The target is a DUF503 domain-containing protein from Actinomycetota.

Target sequence, whose residues carry no prefix: MLTAELFFPENGSLKGKRMYLRRIRDQVTRHHGASFAEVGHQDLWQRSRVVLAVAASDLQVLEQAFDRLRAYLDSQEWVLTSCVTEVVDVDG

Starting antibody Fv, with heavy (H:) and light (L:) chains each numbered sequentially: VH: EVTLKESGPALVKPTQTLTLTCTFSGFSIPIEYVSGGWIRQPPGKALEWLANIFPKDKKYYNPSLKNRLTISKDTSKNQVVLTMTNMDPVDTATYYCARIFFGAYDVWGQGTMVTVSS VL: DIQMTQSPSSLSASVGDRVTITCLASEDIGTLLAWYQQKPGKAPKLLIYAADYLESGVPSRFSGSGSGTDYTLTISSLQPEDFATYYCQQYFDHQRTFGGGTKVEIK

Predicted structure:
Amino acid sequence: MLTAELFFPENGSLKGKRMYLRRIRDQVTRHHGASFAEVGHQDLWQRSRVVLAVAASDLQVLEQAFDRLRAYLDSQEWVLTSCVTEVVDVDG
Amino acid sequence: EVTLKESGPALVKPTQTLTLTCTFSGFSIPIEYVSGGWIRQPPGKALEWLANIFPKDKKYYNPSLKNRLTISKDTSKNQVVLTMTNMDPVDTATYYCARIFFGAYDVWGQGTMVTVSS
Amino acid sequence: DIQMTQSPSSLSASVGDRVTITCLASEDIGTLLAWYQQKPGKAPKLLIYAADYLESGVPSRFSGSGSGTDYTLTISSLQPEDFATYYCQQYFDHQRTFGGGTKVEIK
């Protein structure tokens, strides 16, 4: 999974933040095959911590998916302030 | 209240380099965090996107023009600058700058007409 | 790149008519679509973003809808001041492609 910290410099309301988060959710679910949740800073206008989860059968495929997700998050009008990936291997 | 104003030459000769500036006024954050872009419109024709600039100096260009365009920020003057090389009469157009907010261009300058002629 | 096909290219309608303008994207753009109004000699003005969100100060007779590839701008009761050219624009990718425009003329 990928955990990201986002900063929205010009945002002045929770309604505005929800619109940014809706855009992120729609993009990552439709075009990256990821699940989305806000997991921190829910009451702050300018900050959000989000988790993007991806499942893959191959570590290289998973890492490529995380690279595309990071590239998307880092290319927008918000600021990606941190991005951490964690892999859970369920193969026996 | 955020307002934008384009400035630059009204007439450019073929092969010359065009430099346009967009001055941002009335914003409450450093221009380093402002997202913006340039759009042009030839007389009687559709809008054509040229370039965008985002925080952390991320830049994106219309691929058909990418070798001719440079977009940058002048933080000391609160300006976004567009440079377009090797101007041709087909580049005659009104050039707009605009701010990006919630992904869309929510505030536009009034535009500046650039004529490319000998 | 993403192509935006806007239809019709022009239309004429009477005051009070319901007007519908269509924008078709060449691929799924995830509701990341804006509509602009441009009057002669003026800069474009944002009407709608995210396919269906009305920009502040825009009359409620304007509405947007759509998802995936098909998007629509509707003016529920056309007014004389609505004479303008309307543009859609995708912002799904970095290229931010505009539609070709729809000129609306009042009969």
């Amino acid at each position: 999974m990928l955990t990201a910290e986002l900063f929205f410099p010009e945002n002045g309301s929770l309604k505005g933040k929800r619109m940014y988060l809706r855009r992120i959710r729609d993009q990552v679910t439709r075009h990256h095959g990821a699940s989305f949740a806000e997991v921190g800073h829910q009451d702050l206008w300018q900050r959000s911590r989000v988790v993007l989860a991806v499942a893959a059968s191959d570590l290289q495929v998973l890492e490529q998916a995380f690279d595309r997700l990071r590239a998307y998050l880092d290319s927008q009008e918000w600021v990606l302030t941190s991005c951490v990936t964690e892999v859970v291997d369920v193969d026996g | 209240e955020v307002t934008l104003k384009e400035s630059g030459p009204a007439l450019v000769k073929p092969t010359q380099t065009l430099t346009l500036t967009c001055t941002f006024s009335g914003f409450s954050i450093p221009i380093e965090y402002v997202s913006g872009g340039w759009i042009r419109q030839p007389p009687g024709k559709a809008l054509e996107w040229l370039a965008n600039i985002f925080p952390k100096d991320k830049k994106y260009y219309n691929p058909s023009l990418k070798n001719r365009l440079t977009i940058s920020k002048d933080t000391s003057k609160n300006q976004v600058v567009l440079t377009m090389t090797n101007m041709d009469p087909v580049d005659t157009a009104t050039y707009y700058c605009a701010r990006i907010f919630f992904g869309a261009y929510d505030v536009w300058g009034q535009g500046t007409m650039v004529t490319v002629s000998s | 790149d993403i192509q935006m096909t806007q239809s019709p290219s022009s239309l004429s309608a009477s005051v009070g008519d319901r007007v519908t303008i269509t924008c078709l994207a060449s691929e799924d753009i995830g509701t990341l679509l804006a509509w602009y109004q441009q009057k002669p000699g003026k800069a474009p003005k944002l009407l709608i973003y995210a396919a269906d969100y009305l920009e502040s100060g825009v009359p409620s007779r304007f509405s947007g809808s759509g998802s995936g590839t098909d998007y629509t701008l509707t003016i529920s009761s056309l007014q004389p001041e609505d004479f303008a050219t309307y543009y859609c624009q995708q912002y799904f990718d970095h290229q931010r492609t505009f539609g070709g425009g729809t000129k609306v003329e009042i009969k």

All structures and binding effects described here come from computation, not from measurement.

What happens when the starting design takes both H:F102M in CDR-H3 and L:Y53E in CDR-L2?

Result: The modelled interface improves, and this design becomes the reference. Methionine keeps phenylalanine's packing against the target's helical G16, M19 and Y20, and adds backbone hydrogen bonds to Y20 and E77. L:E53 still touches M19 but trades tyrosine's contacts with R22 for a salt bridge to K15. This comparison alone cannot divide the credit.

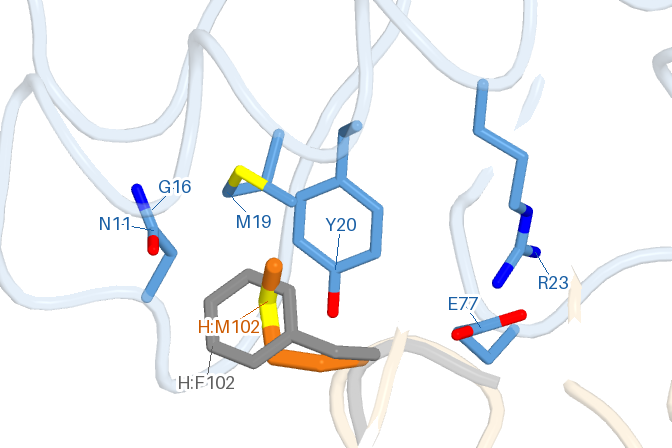
H:F102M, with the old side chain gray, the new one orange, and target residues including G16, M19, Y20 and E77 blue. Each close-up shows one of several predicted models, with close polar atoms joined by dashes; a bond that most other predictions lack is treated as absent in the text.

Can isoleucine stand in for the neighboring aromatic ring, as H:F101I?

Result: The design ranks worse than the reference. Phenylalanine lies against both E10 and N11 in a target loop, whereas isoleucine reaches only E10. The backbone hydrogen bond from H:M102 to E77 also goes. The broad ring probably covers this loop better.

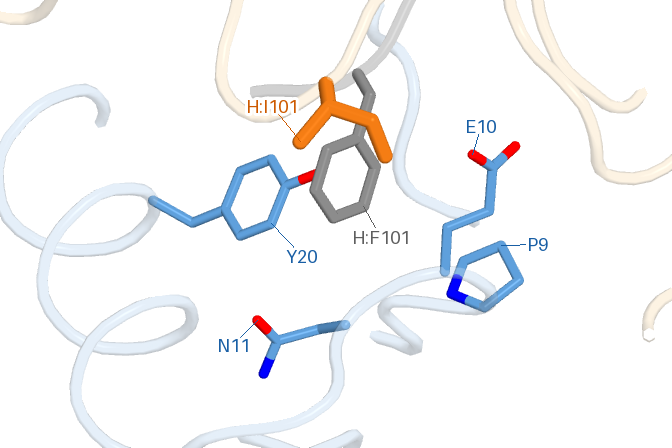
H:F101I beside target P9, E10, N11 and Y20.

How does a large aromatic side chain fare in CDR-L2, with L:E53W?

Result: The modelled interaction gets weaker. Tryptophan rests against K15 and M19, but cannot form glutamate's salt bridge. Pairing with the lysine's charge appears to be worth more than added bulk.

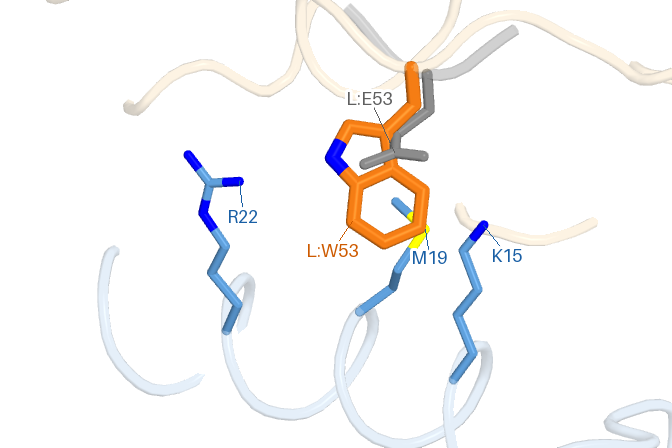
L:E53W with target K15, M19 and R22.

What about combining H:S35N in CDR-H1 with L:D28A in CDR-L1?

Result: The modelled interface deteriorates sharply. Asparagine keeps serine's contact with E77 and adds a hydrogen bond to its backbone, while H:M102 loses its own bond to E77. Alanine gives up aspartate's salt bridge to R30. That lost charge pair is a plausible cause, but neither change is tested alone.

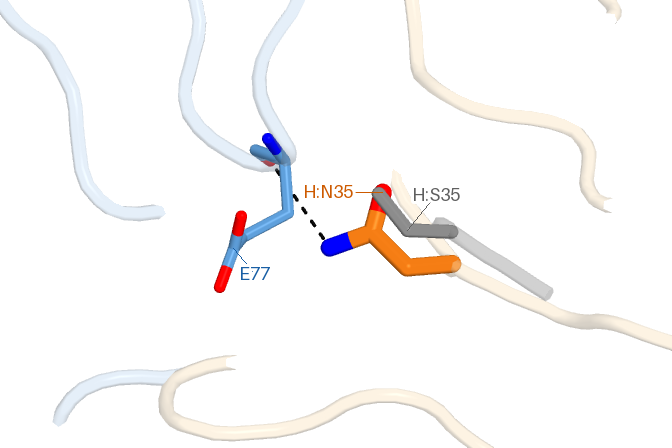
H:S35N next to target E77.

Does shortening a CDR-H3 side chain through H:I100A make a difference?

Result: This change is expected to hurt. Isoleucine packs against E77, while alanine makes no lasting contact with the target. Even a charged residue such as glutamate offers carbon atoms to pack against, and a methyl group is probably too short to reach them.

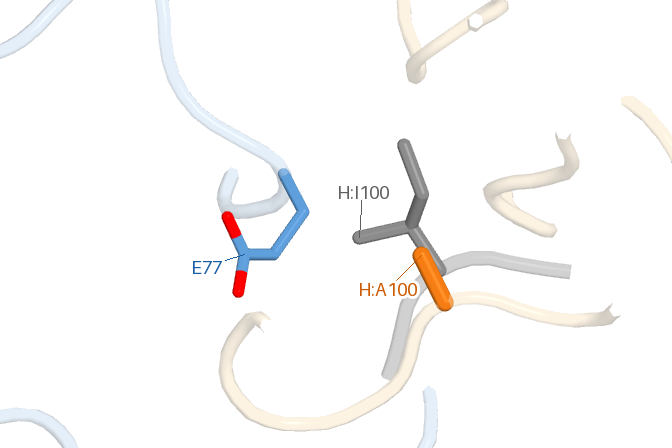
H:I100A and target E77.

What does H:P55D do in CDR-H2?

Result: It ranks far worse. Proline sits against E77 and V79, but the variant cannot be placed reliably, so its contacts are unknown. Aspartate may be repelled by E77, or the loop may need proline's rigidity.

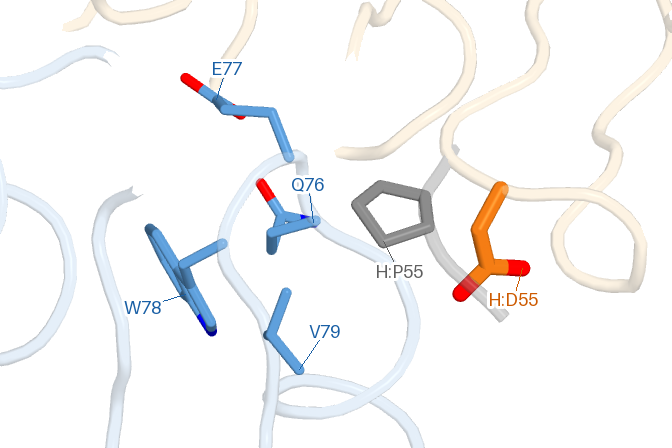
H:P55D near target Q76, E77, W78 and V79.

How does exchanging one hydrophobic side chain for another, H:M102L, affect CDR-H3?

Result: The modelled interaction gets stronger, and leucine joins L:E53 in the reference. It retains the packing with G16 and Y20 and the backbone hydrogen bond to Y20, though the bond to E77 is absent in this model. It also leaves M19, which framework residue L:Y49 now touches. The branched, less flexible leucine may fit the helix surface better, but the contacts alone do not settle why.

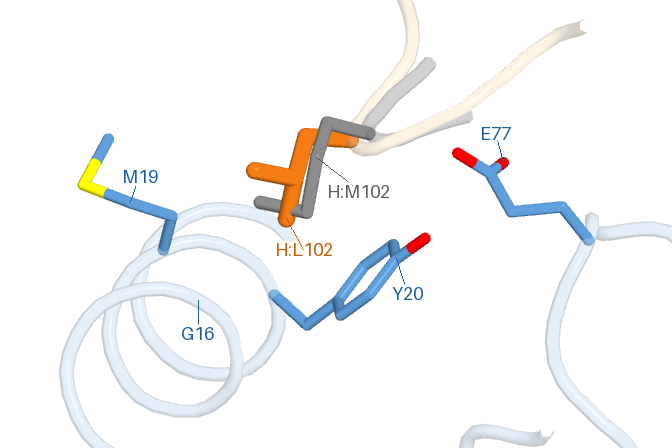
H:M102L among target G16, M19, Y20 and E77.

What follows from placing a positive charge in CDR-L1 with L:T31K?

Result: The design ranks worse. Threonine only grazes R22, and lysine finds no stable partner. Little contact is lost, so the cost may come from bringing a positive charge near that arginine.

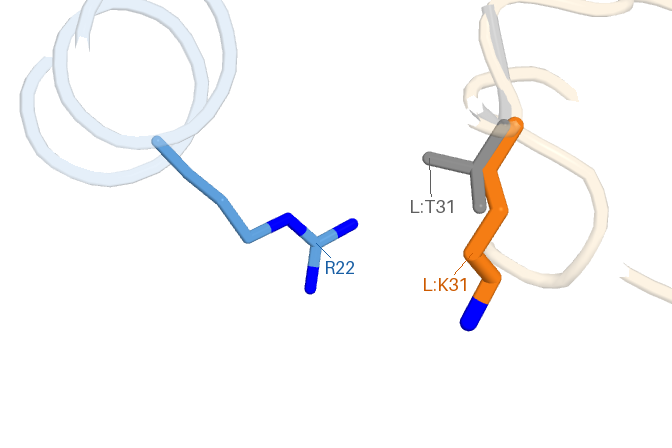
L:T31K near target R22.

How do two smaller polar residues perform together, H:Y60T in CDR-H2 and H:F101N in CDR-H3?

Result: The modelled interface deteriorates. Threonine loses tyrosine's faint contact with S75. Asparagine merely brushes E10, Y20 and E77, where phenylalanine packed against E10 and N11, and H:I100 also loses its packing with E77. This agrees with H:F101I in suggesting that the ring matters, although H:Y60T may share the blame.

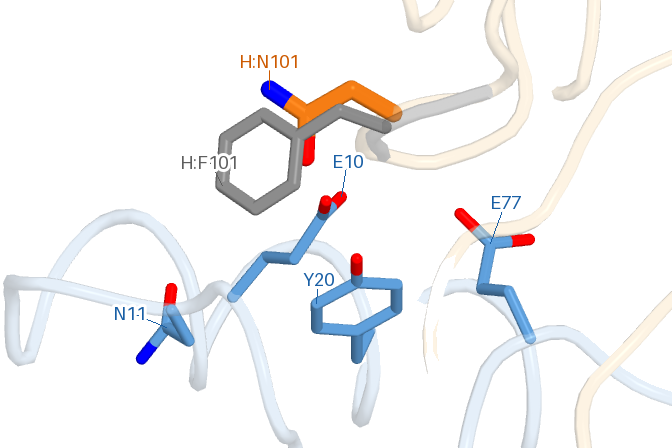
H:F101N with target E10, N11, Y20 and E77.

What if CDR-L2 returns to its starting residue through L:E53Y?

Result: The reversal is expected to hurt. Tyrosine keeps the contact with M19 but loses the salt bridge to K15. This isolates one of the first pair of changes: with H:L102 present, glutamate is favored in its own right. Both aromatics rank below it, which points to charge as the reason.

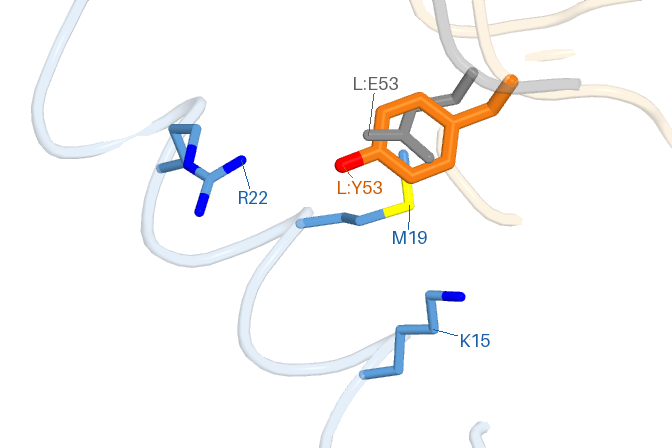
L:E53Y beside target K15, M19 and R22.

What comes of pairing H:Y33V in CDR-H1 with H:I100K in CDR-H3?

Result: The modelled interaction gets much weaker. Tyrosine spans F7, P9 and V79, whereas valine touches only P9. Lysine replaces isoleucine's packing against E77 with a salt bridge, but also lies close to the positive R23. New salt bridges from L:D52 and L:E53 to R22 do not rescue the design. Lost hydrophobic packing, charge repulsion or both could be responsible.

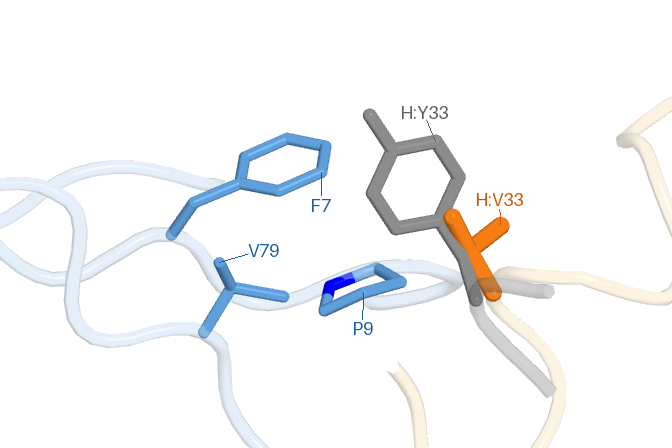
H:Y33V facing target F7, P9 and V79.

What is the effect of removing a charge from CDR-H2 with H:K56M?

Result: The ranking is essentially unchanged, and the reference keeps lysine. Methionine gives up the salt bridge to D74 and the hydrogen bond to the L80 backbone, and settles against V79. Nearby, H:K58 loses its own salt bridge to D74 but bonds to the backbones of Q76 and W78. The gains and losses seem to cancel.

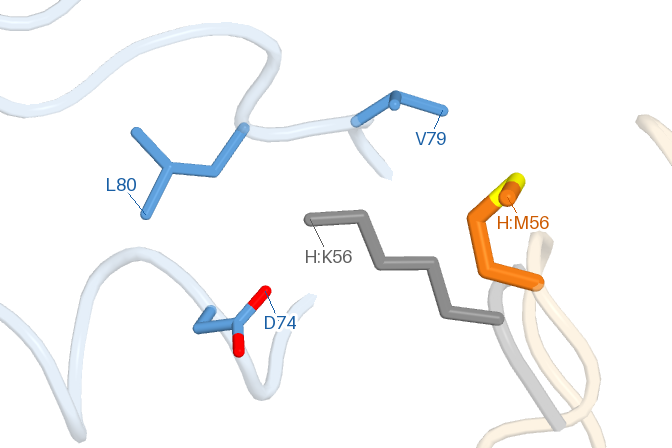
H:K56M with target D74, V79 and L80.

How does the target respond to an acid in place of a ring in CDR-L3, L:F92D?

Result: The modelled interface improves, and the change is carried into the reference. Phenylalanine simply packs against Q27 and H31. Aspartate stays against H31, hydrogen-bonds to both residues, adds a backbone hydrogen bond to Q27 and forms a salt bridge with R30. Around it, L:D28 gains a backbone hydrogen bond to R30, L:L32 meets Q27 and L:Y91 meets R23. This polar helix face seems to prefer a partner that matches its charge and accepts its hydrogen bonds.

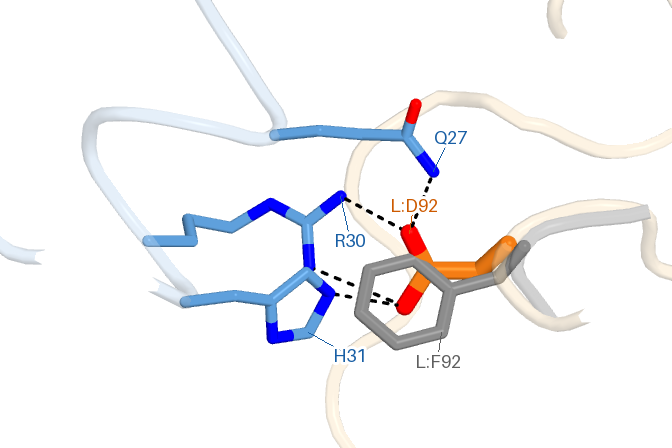
L:F92D alongside target Q27, R30 and H31.

What happens when a CDR-L1 glycine gains a side chain, in L:G30Y?

Result: The design ranks far worse. Glycine only skims D26 and R30, while tyrosine packs against R30 and H31. However, the backbone hydrogen bonds from L:D28 to R30 and from L:D92 to Q27 disappear, as does the contact of L:Y91 with R23. The ring probably disturbs the fit of its neighbors.

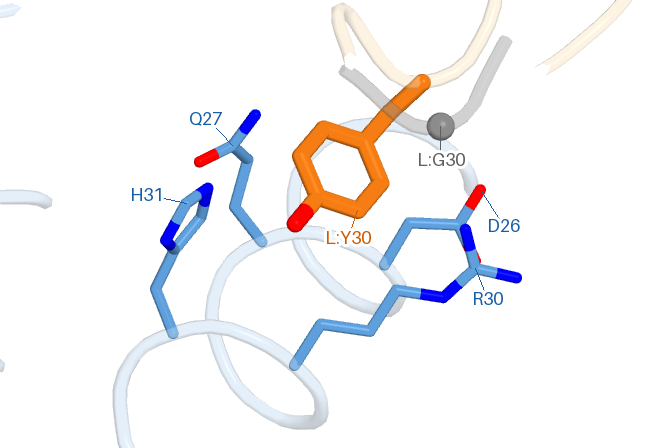
L:G30Y near target D26, Q27, R30 and H31.

Does a negative charge suit the adjacent position, as L:I29E?

Result: The modelled interaction gets weaker. Like isoleucine, glutamate makes only marginal contact with R30, and no salt bridge forms. L:Y91 also loses its packing with R23. The direct contacts explain little, and isoleucine may instead support the shape of CDR-L1.

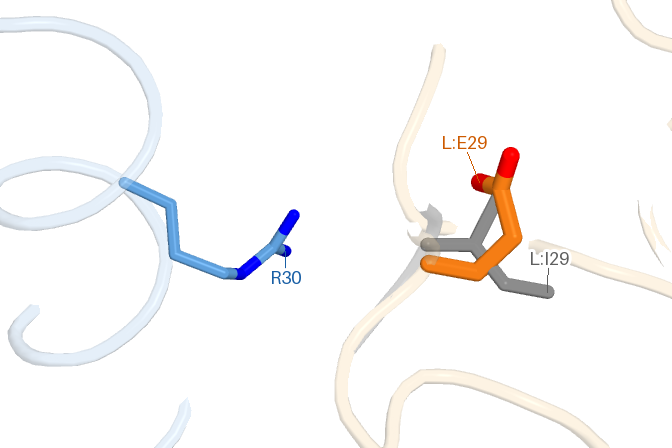
L:I29E and target R30.

The best design overall carries H:F102L, L:Y53E and L:F92D. It ranks far better than the start, and its interface is predicted with confidence.

Its sequence: VH: EVTLKESGPALVKPTQTLTLTCTFSGFSIPIEYVSGGWIRQPPGKALEWLANIFPKDKKYYNPSLKNRLTISKDTSKNQVVLTMTNMDPVDTATYYCARIFLGAYDVWGQGTMVTVSS VL: DIQMTQSPSSLSASVGDRVTITCLASEDIGTLLAWYQQKPGKAPKLLIYAADELESGVPSRFSGSGSGTDYTLTISSLQPEDFATYYCQQYDDHQRTFGGGTKVEIK

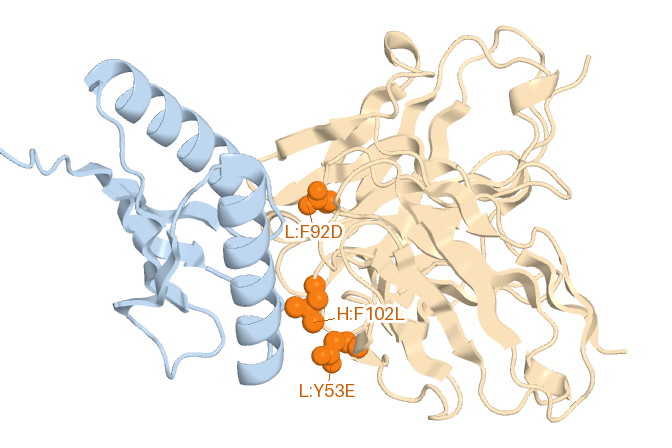
The whole final complex, with the target pale blue, the binder pale orange and the side chains that differ from the start as orange spheres.

Along the target's helices, the predictions favor acids that reach a basic partner: L:E53 for K15, and L:D92 for R30 and the neighboring Q27 and H31. At G16 and Y20 they favor an aliphatic side chain, with H:L102 ranking above methionine.

Across the target's loops and strands, they favor keeping the packing residues: aromatic H:F101 against E10 and N11, hydrophobic H:I100 against E77, H:P55 against E77 and V79, and probably H:Y33 over F7, P9 and V79. Salt bridges from H:R99 to E10 and from H:K56 and H:K58 to D74 accompany this packing, although the first is untested and methionine serves about as well as H:K56.

The predictions argue against shrinking those packing residues, replacing L:E53 with an aromatic, adding bulk at L:G30, or introducing charges with no clear partner, as at L:I29 and L:T31. A new contact is expected to help only when it outweighs what the surrounding interface loses.